Designing a nanobody against a Lentisphaerota acyltransferase

The target, an acyltransferase from a Lentisphaerota bacterium: MWLLRWMGAGMAWGQKARNLCVQHYVAARLGQKGRGLSIGEGVKLLGPRHIRVGNDVTMAPFVILRAMTAYPWTQPPQTFSPEIVIGDNCFINRFSEISCVRRVVIGANTMIAQNCLIADHNHGYEDPQLSVRAQPLTAEGEVHIGADSWIGANCTIAGNVRVGRHCVIAAHSVVIHDIPDYSVAAGSPAKIIRQYDPADGVWRKMV

The starting nanobody, numbered sequentially along its chain: EVQLVESGGGLVQAGGSLRLSCVASGIIIEDDFLAWYRQPPGNERDWVATILEDVTNSADSVKGRFTVSRDNAKNTLYLQMNSLEPEDTATYYCWDKENNIWGQGTLVTVSS

Co-folded model of the target and the binder:
């Protein structure tokens, strides 16, 4: 296997060819990947051995998947065993980030629009004698986003949160509480604004 | 064989400097949480410094004097130790958390 990490001083490769080689290298570092993986320009995988992706997943340019094995600012550093799982046929759009210290799961066929943040942890703040940065992360939660869902642009999903399957999260929402299956949620903090009623076969407006 | 090998220890006068190296073989350390620990004579092993990705941190007792770095092309972790004090006397170990491997250690003795 020839590695392109050492770009030879005399190599005449164009920018496009170098980008494709870097992206192939990035994909090869994943703990698991399926067929049909598409990785855009500038995608960064941090802790890639802890990231598993299914078939036909697309990561658009400048997506960041961060499986953090440590939080370096405490004394000593707090350590983790993170896991990011992305189901088949997911699309993660430009500039979105998954930041994981324990577990983040994205169900199959789910679209994450641009500029989203998905994080399974929060900063500790309760010791008033320490900078917030110097306090351990509260890392006992997980984030699960169900299959067949659409996460709108500029959303934050943070903490210990389950978004069910077939959900729509409106753009610019902050999701810090669970969202049941077959729901539309919006706002900061997000609230359920529509939910499917299987008895009547309709979507009902909520508050 | 998978191993970490420290080098660069020795005897140095207070105020002096040393650079420790930790060479990894059998594994690639580029994405790993890497740390330096030290064990003073007769004491427990203490955390010294860490590097993960581009972020470093060090224990308050060495902050500003010790710098951790990594050279991925050489698969090597470094500890630059400046303004050494007698209290820095210890056996220094590197650790790769992902593979849970320790080196065998290198002795640093700081004389006054």
């Amino acid at each position: 296997m020839w590695l392109l990490r050492w770009m030879g001083a005399g190599m005449a490769w164009g920018q496009k060819a170098r980008n494709l080689c870097v992206q192939h290298y990035v994909a090869a570092r994943l703990g698991q990947k399926g067929r049909g993986l598409s990785i855009g320009e500038g995608v960064k995988l941090l802790g890639p051995r802890h990231i598993r992706v299914g078939n036909d997943v697309t990561m658009a340019p400048f997506v960041i998947l961060r499986a953090m094995t440590a939080y370096p600012w405490t004394q000593p550093p707090q350590t983790f065993s993170p896991e990011i799982v992305i189901g088949d046929n997911c699309f993660i759009n430009r500039f979105s980030e998954i930041s994981c210290v324990r577990r983040v799961v994205i169900g199959a066929n789910t679209m994450i629009a641009q500029n989203c943040l998905i994080a399974d942890h929060n900063h500790g703040y309760e010791d008033p004698q320490l900078s917030v940065r110097a306090q351990p992360l509260t890392a006992e939660g997980e984030v699960h986003i169900g299959a067949d869902s659409w996460i709108g642009a500029n959303c934050t999903i943070a903490g210990n949160v389950r978004v069910g399957r077939h959900c729509v999260i409106a753009a610019h929402s902050v999701v810090i509480h669970d969202i049941p299956d077959y729901s539309v949620a919006a706002g900061s903090p997000a609230k359920i604004i529509r939910q499917y009623d299987p008895a009547d076969g309709v979507w009902r407006k909520m508050v | 064989e998978v191993q970490l090998v420290e080098s660069g220890g020795g005897l140095v006068q207070a105020g002096g400097s040393l650079r420790l190296s930790c060479v990894a073989s059998g594994i690639i350390i580029e994405d790993d949480f890497l740390a330096w620990y030290r064990q003073p004579p007769g004491n427990e092993r203490d955390w010294v410094a860490t590097i993960l990705e581009d972020v470093t941190n060090s224990a308050d007792s060495v902050k500003g004097r010790f710098t951790v770095s990594r050279d991925n092309a050489k698969n090597t972790l470094y500890l630059q130790m400046n303004s050494l004090e007698p209290e820095d006397t210890a056996t220094y170990y590197c650790w790769d958390k992902e593979n849970n491997i320790w080196g065998q250690g290198t002795l640093v003795t700081v004389s006054s």

All structures and changes in binding described here come from computer prediction, not from measurement.

1. Is Asn57Asp, in the binder's CDR2, predicted to help or hurt? It hurts. The replacement turns a neutral amide into a negative carboxylate of similar size. Neither the starting design nor the mutant can be placed reliably on the target, so no contacts explain the result. The starting design remains our reference, the best so far.

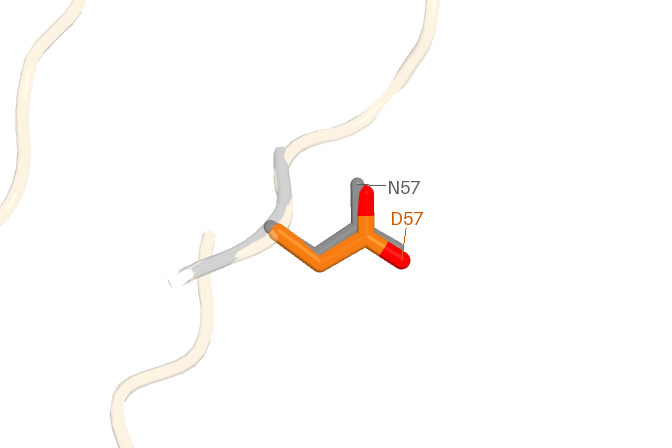
Asn57Asp, with the old binder laid onto the new pose and no target residue near enough to draw; close-ups show old side chains in gray, new ones in orange and target residues in blue. Each close-up shows one of several predicted models, with close polar atoms joined by dashes; the text counts only contacts that most of the models share.

2. How would you describe the impact of Ser58Tyr, next door in CDR2, on predicted binding? Negative, most likely. A small hydroxyl side chain gives way to a large aromatic one, but the binder's position stays uncertain, leaving the cause unknown. We keep Ser58.

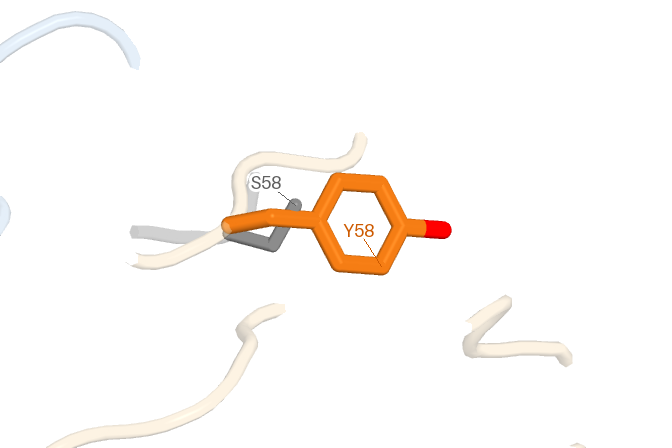
Ser58Tyr, with no target residue near enough to draw.

3. Would Phe33Tyr/Glu53Asp, in CDR1 and CDR2, likely compromise the binder's hold? Unlikely; the hold is predicted to tighten. A credible binding arrangement now appears. The binder's Tyr33 rests against the target's Ala70, Pro77 and Thr79, while its Asp53 lies against the target's Leu46. Aromatic rings generally stack well on proline, but since the replacements arrive together, neither can claim the credit alone. This mutant becomes the reference.

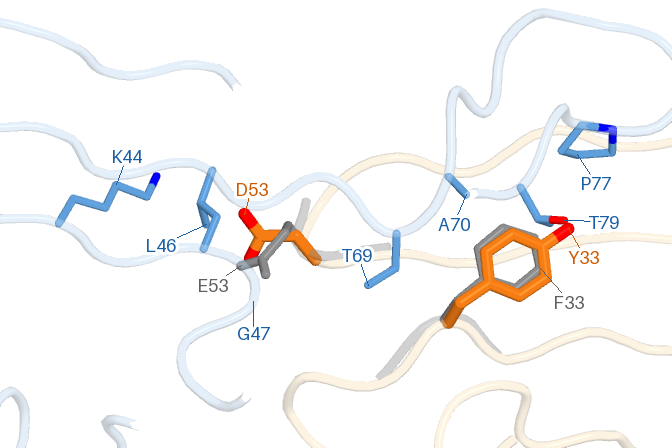
Phe33Tyr/Glu53Asp with target residues including Leu46, Ala70, Pro77 and Thr79.

4. Would swapping the reference for the Thr50Tyr mutant improve our hit? No, the prediction is a large setback. In the reference, Thr50 of CDR2 sits against the target's Pro77; with tyrosine there, the binder no longer settles into a dependable position. The likely inference is that this spot has room for a compact side chain but not for a ring. Thr50 stays.

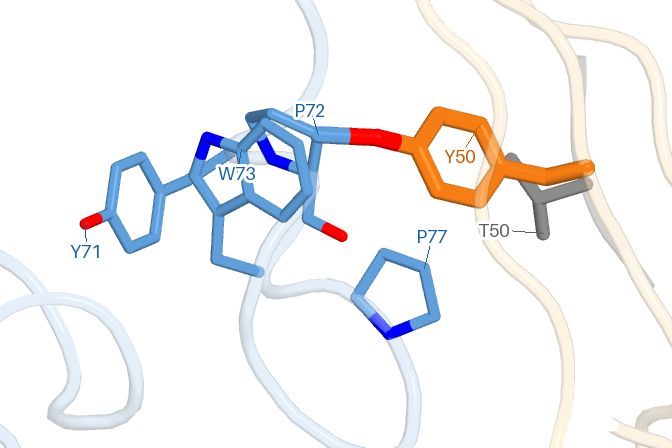
Thr50Tyr with target residues Tyr71, Pro72, Trp73 and Pro77.

5. We need a binder at least as good as the reference, so does Tyr33Arg/Lys97Arg clear that bar? No, it is predicted to fall far short. Tyr33 had covered the target's Ala70, Pro77 and Thr79, and Lys97, in CDR3, had leaned on Thr79 and hydrogen-bonded to the backbone of the target's Phe80. The mutant cannot be docked with any assurance. One replacement puts a charge on a largely nonpolar patch and the other enlarges an existing charged group; either could be responsible, and both are dropped.

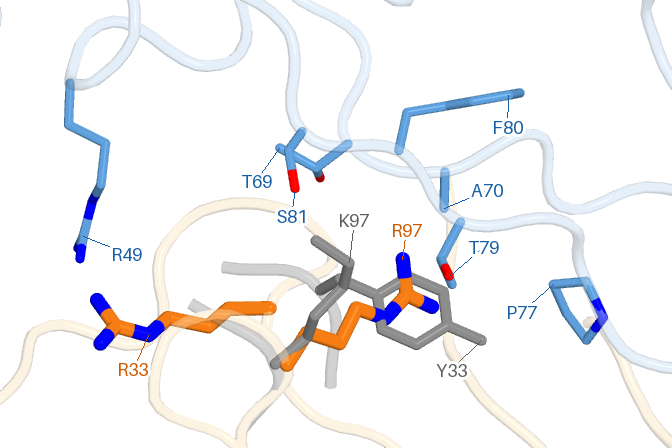
Tyr33Arg/Lys97Arg laid onto the reference's pose, with target residues including Ala70, Pro77, Thr79 and Phe80.

6. Is Asp31Trp, in CDR1, likely to be harmful to binding? Yes, the model expects severe harm. Asp31 forms a salt bridge with the target's helical Arg29 and touches its Pro48. With tryptophan, the binding arrangement becomes unreliable. Losing the charge pair, adding bulk, or both could account for this, and we retain the aspartate.

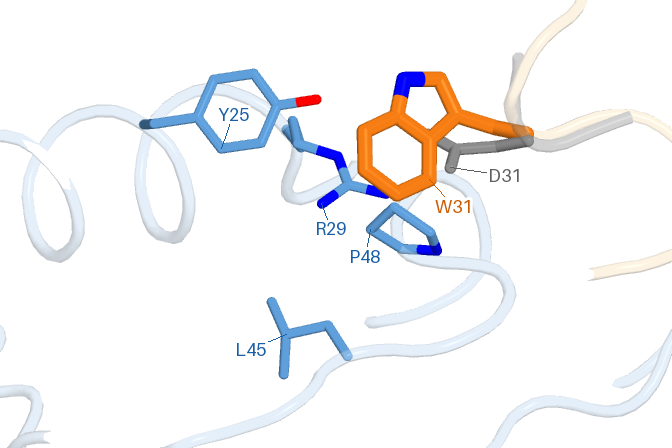
Asp31Trp laid onto the reference's pose, with target residues Tyr25, Arg29, Leu45 and Pro48.

7. Does Thr56Ile, in CDR2, help or hurt predicted binding? It hurts. Threonine only grazes the target's Trp73, and isoleucine does the same. The more hydrophobic side chain finds no new surface to cover, although these contacts do not explain why it fares worse. The reference is unchanged.

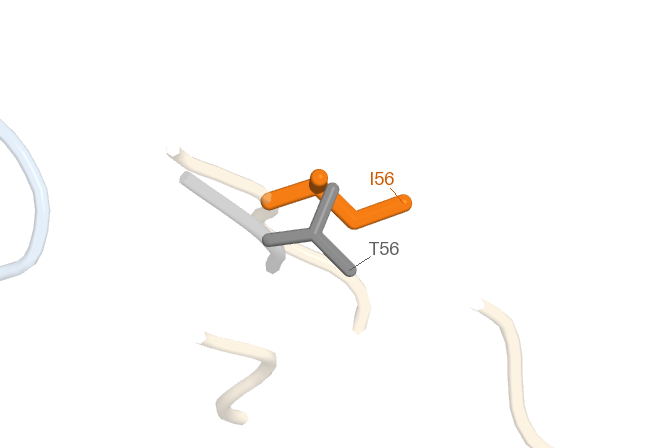
Thr56Ile, with no target residue near enough to draw.

8. What impact would you expect from Glu98Asp, in CDR3? Positive, most likely, according to the prediction. Like glutamate, Asp98 lies against the target's Arg49 and Thr69 and hydrogen-bonds to its His50 and Thr69, but it adds a hydrogen bond from its own backbone to Arg49. Elsewhere, the binder's Asp31 gains a backbone-to-backbone hydrogen bond with the target's Gly47, and its Asn99 meets Arg49. There are costs: the binder's Asp32 loses its salt bridge to Arg49, and its Asn57 and Asp60 leave the target's Pro72 and Gln75, respectively. The shorter acid may draw the loop closer while preserving its polar contacts. This is the new reference.

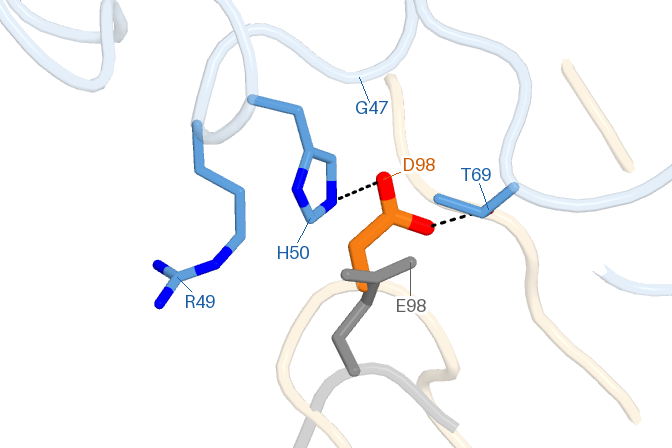
Glu98Asp with target residues Gly47, Arg49, His50 and Thr69.

9. Would Asp31His/Tyr33Arg, both in CDR1, compromise the hold? Yes, the predicted hold weakens drastically. The mutant has no trustworthy placement, whereas the reference has Asp31 paired with the target's Arg29 and Tyr33 seated on its Ala70 and Pro77. Histidine removes the negative charge and arginine removes the ring. Both changes are suspect given the earlier mutants, but we cannot divide the blame, and we keep neither.

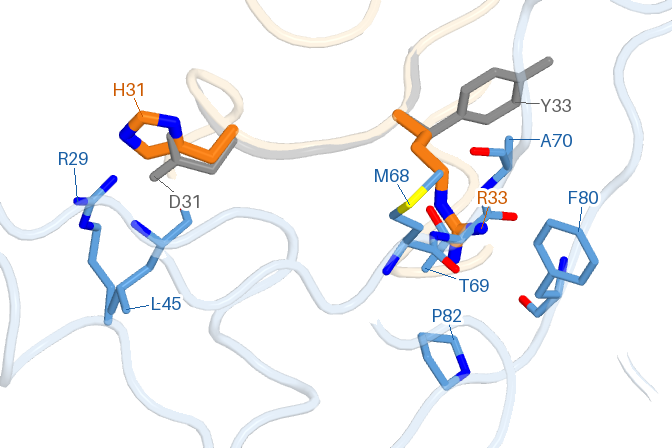
Asp31His/Tyr33Arg laid onto the reference's pose, with target residues including Arg29, Thr69 and Ala70.

10. Would trading the reference for the Tyr33Trp mutant improve our hit? No, it is a predicted setback. Tryptophan keeps the contacts with the target's Ala70 and Pro77 and also reaches Thr79. Touching more of the target is evidently no guarantee of improvement; perhaps the larger ring fits less well, but the contacts do not say. Tyr33 stays.

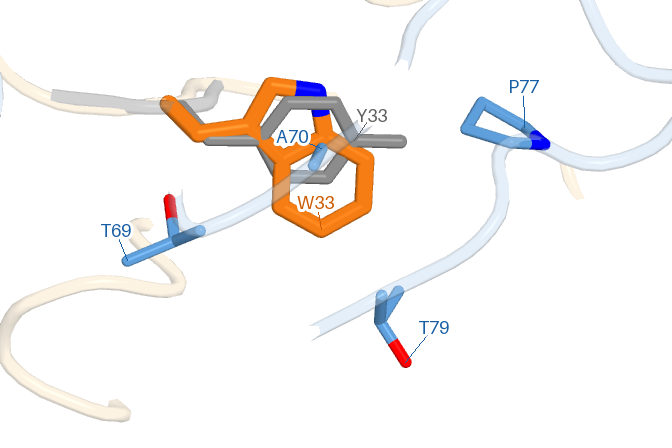
Tyr33Trp with target residues Thr69, Ala70, Pro77 and Thr79.

11. Does the Tyr33Phe mutant at least match the reference? No, its predicted binding falls short. Phenylalanine meets the same target residues, Ala70 and Pro77. However, the binder loses the backbone hydrogen bonds from its Asp31 to the target's Gly47 and from its Asp98 to the target's Arg49, while its Asp32 regains the salt bridge to Arg49. Only a hydroxyl has been removed, so that group appears to matter, possibly by influencing how the loops sit, since it shows no hydrogen bond to the target. We keep tyrosine.

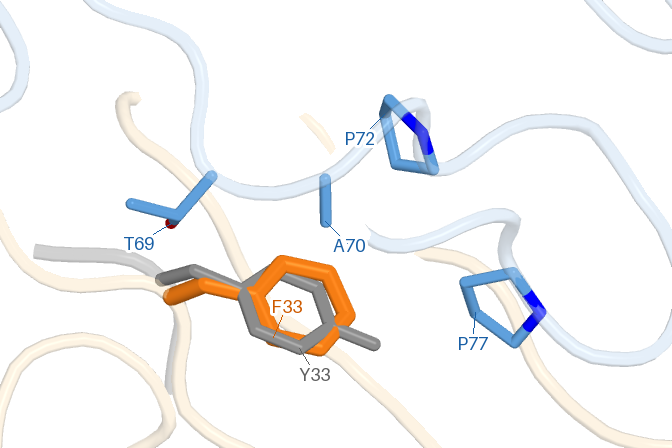
Tyr33Phe with target residues Thr69, Ala70, Pro72 and Pro77.

12. Is Thr50Lys likely to be harmful? Yes, very harmful in the prediction. Threonine's snug contact with the target's Pro77 gives way to a complex too uncertain to interpret. Lysine and tyrosine differ greatly in chemistry, yet both are longer than threonine and both fare badly here, which suggests limited space. Thr50 is retained.

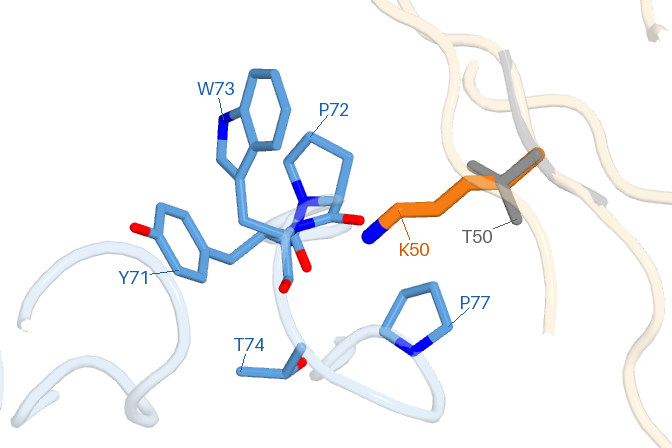
Thr50Lys laid onto the reference's pose, with target residues including Pro72, Trp73 and Pro77.

13. Should we expect Leu52Tyr, in CDR2, to help or hurt? The model says it helps. Leucine touches only the target's Leu46. Tyrosine keeps that contact, extends across Met68, Thr69 and Ala70, and hydrogen-bonds to both the backbone and side chain of Thr69. A ring tipped with a hydroxyl seems well suited to this mix of nonpolar and polar surface. The binder's Asn57 also gains a hydrogen bond to the target's Gln75 as its Asp60 loses one, and the links from binder Asp31 to target Gly47 and from binder Asn99 to target Arg49 disappear. This mutant becomes the reference.

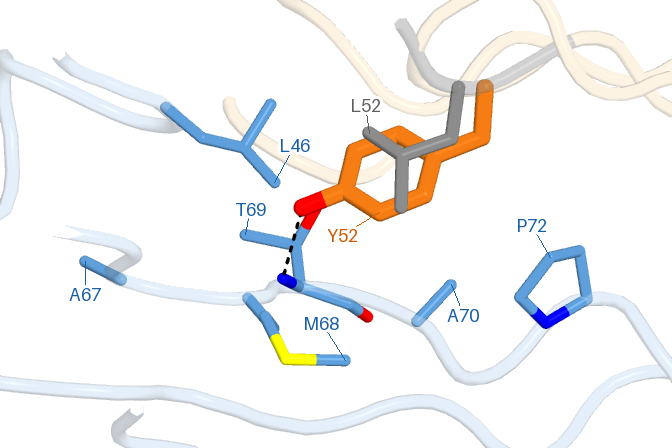
Leu52Tyr with target residues including Leu46, Met68, Thr69 and Ala70.

14. How would you describe the predicted impact of Tyr52Trp? Negative, most likely. Tryptophan still touches the target's Leu46 and Met68 but gives up Ala70 and Thr69, including the hydrogen bonds. The bond to the target's Gln75 also passes from the binder's Asn57 back to Asp60. Since leucine and tryptophan both trail tyrosine, a well-placed hydroxyl probably matters more than hydrophobic bulk. Tyr52 stays.

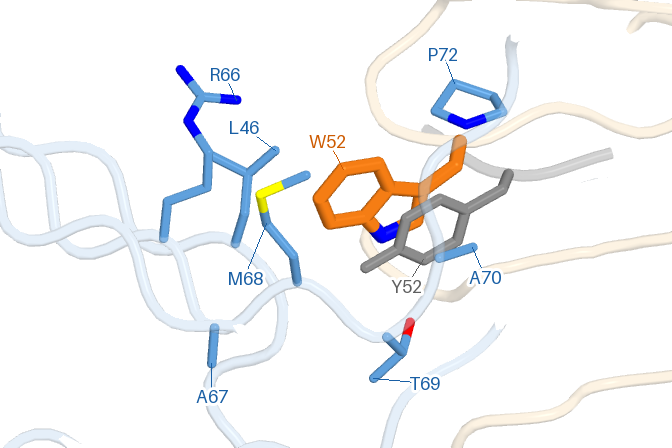
Tyr52Trp with target residues including Leu46, Met68, Thr69 and Ala70.

15. Would Tyr33Pro likely compromise the hold? Yes, the hold is expected to loosen. Proline touches the target's Thr69 and Ala70 but misses Pro77 and Thr79, which tyrosine covers in the reference, and the binder's Asn57 loses its hydrogen bond to the target's Gln75. Shorter reach and a constrained backbone are plausible causes. The reference stands.

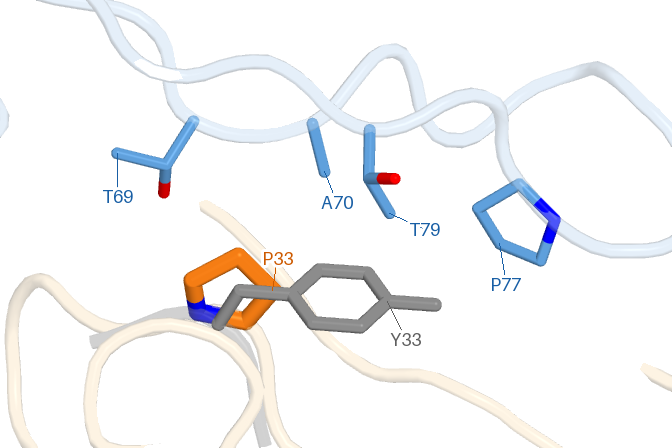
Tyr33Pro with target residues Thr69, Ala70, Pro77 and Thr79.

16. Would switching to the Ile27Thr mutant, changed in CDR1, improve our hit? Yes, it is a predicted improvement. Isoleucine makes no lasting contact with the target, whereas threonine hydrogen-bonds to the target's Arg49, and the binder's Asn99 gives up its own bond to that arginine. A small polar side chain presumably suits this charged neighbor better than a hydrocarbon does. We carry Thr27 forward.

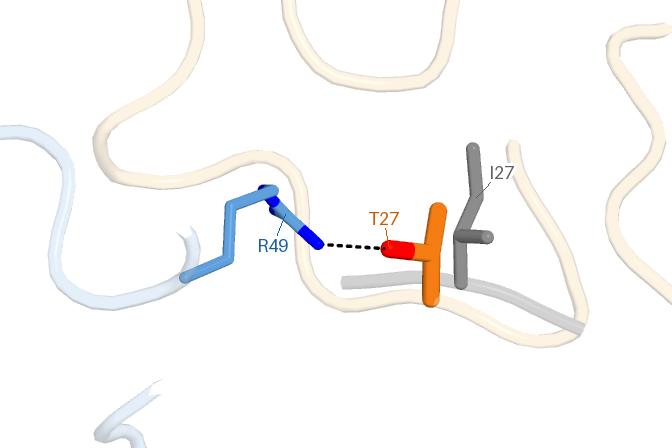
Ile27Thr with target residue Arg49.

The best design overall carries Ile27Thr/Phe33Tyr/Leu52Tyr/Glu53Asp/Glu98Asp. Its predicted binding is far better than that of the starting nanobody, though confidence in the modelled interface is only moderate.

Its sequence: EVQLVESGGGLVQAGGSLRLSCVASGTIIEDDYLAWYRQPPGNERDWVATIYDDVTNSADSVKGRFTVSRDNAKNTLYLQMNSLEPEDTATYYCWDKDNNIWGQGTLVTVSS

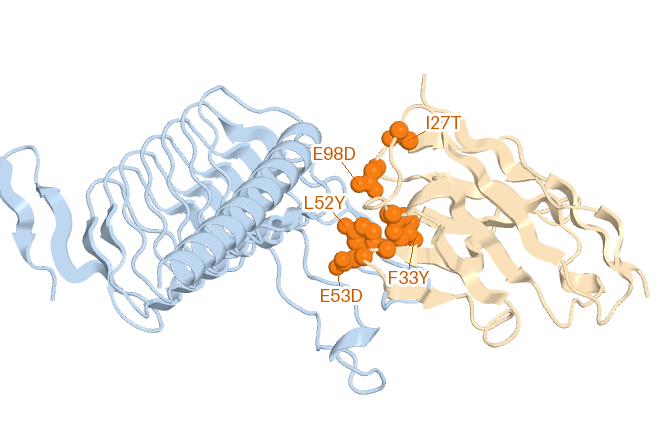
The whole final complex, with the target in pale blue, the binder in pale orange and side chains that differ from the start as orange spheres.

So what does this target want? Around its basic residues, the predictions favor short acidic or polar side chains. The binder's Asp31, Asp32 and Asp53 form salt bridges with the target's Arg29, Arg49 and Arg66, respectively. Its Thr27 hydrogen-bonds to the target's Arg49, and its Asp98 to His50 and Thr69.

Along the target's loop from Met68 to Ser81, the predictions favor two tyrosines: Tyr33 over the target's Ala70, Pro77 and Thr79, and Tyr52 spanning Leu46, Ala70 and Pro72 while bonding to the backbone of Thr69. The binder's compact Thr50 and framework Trp47 also meet the target's Pro77, and its Val55 rests on Pro72 and Trp73. Polar contacts complete the interface, with the binder's Asn57 and Ser58 bonding to the target's Gln75, and its Lys97 to Phe80 and Ser81.

The predictions argue against long side chains at binder position 50, against trading Asp31 for a bulky uncharged residue, and against replacing either tyrosine, even with another aromatic. They favor matching each side chain's length and polar groups to the surface it faces over simply adding size or hydrophobicity.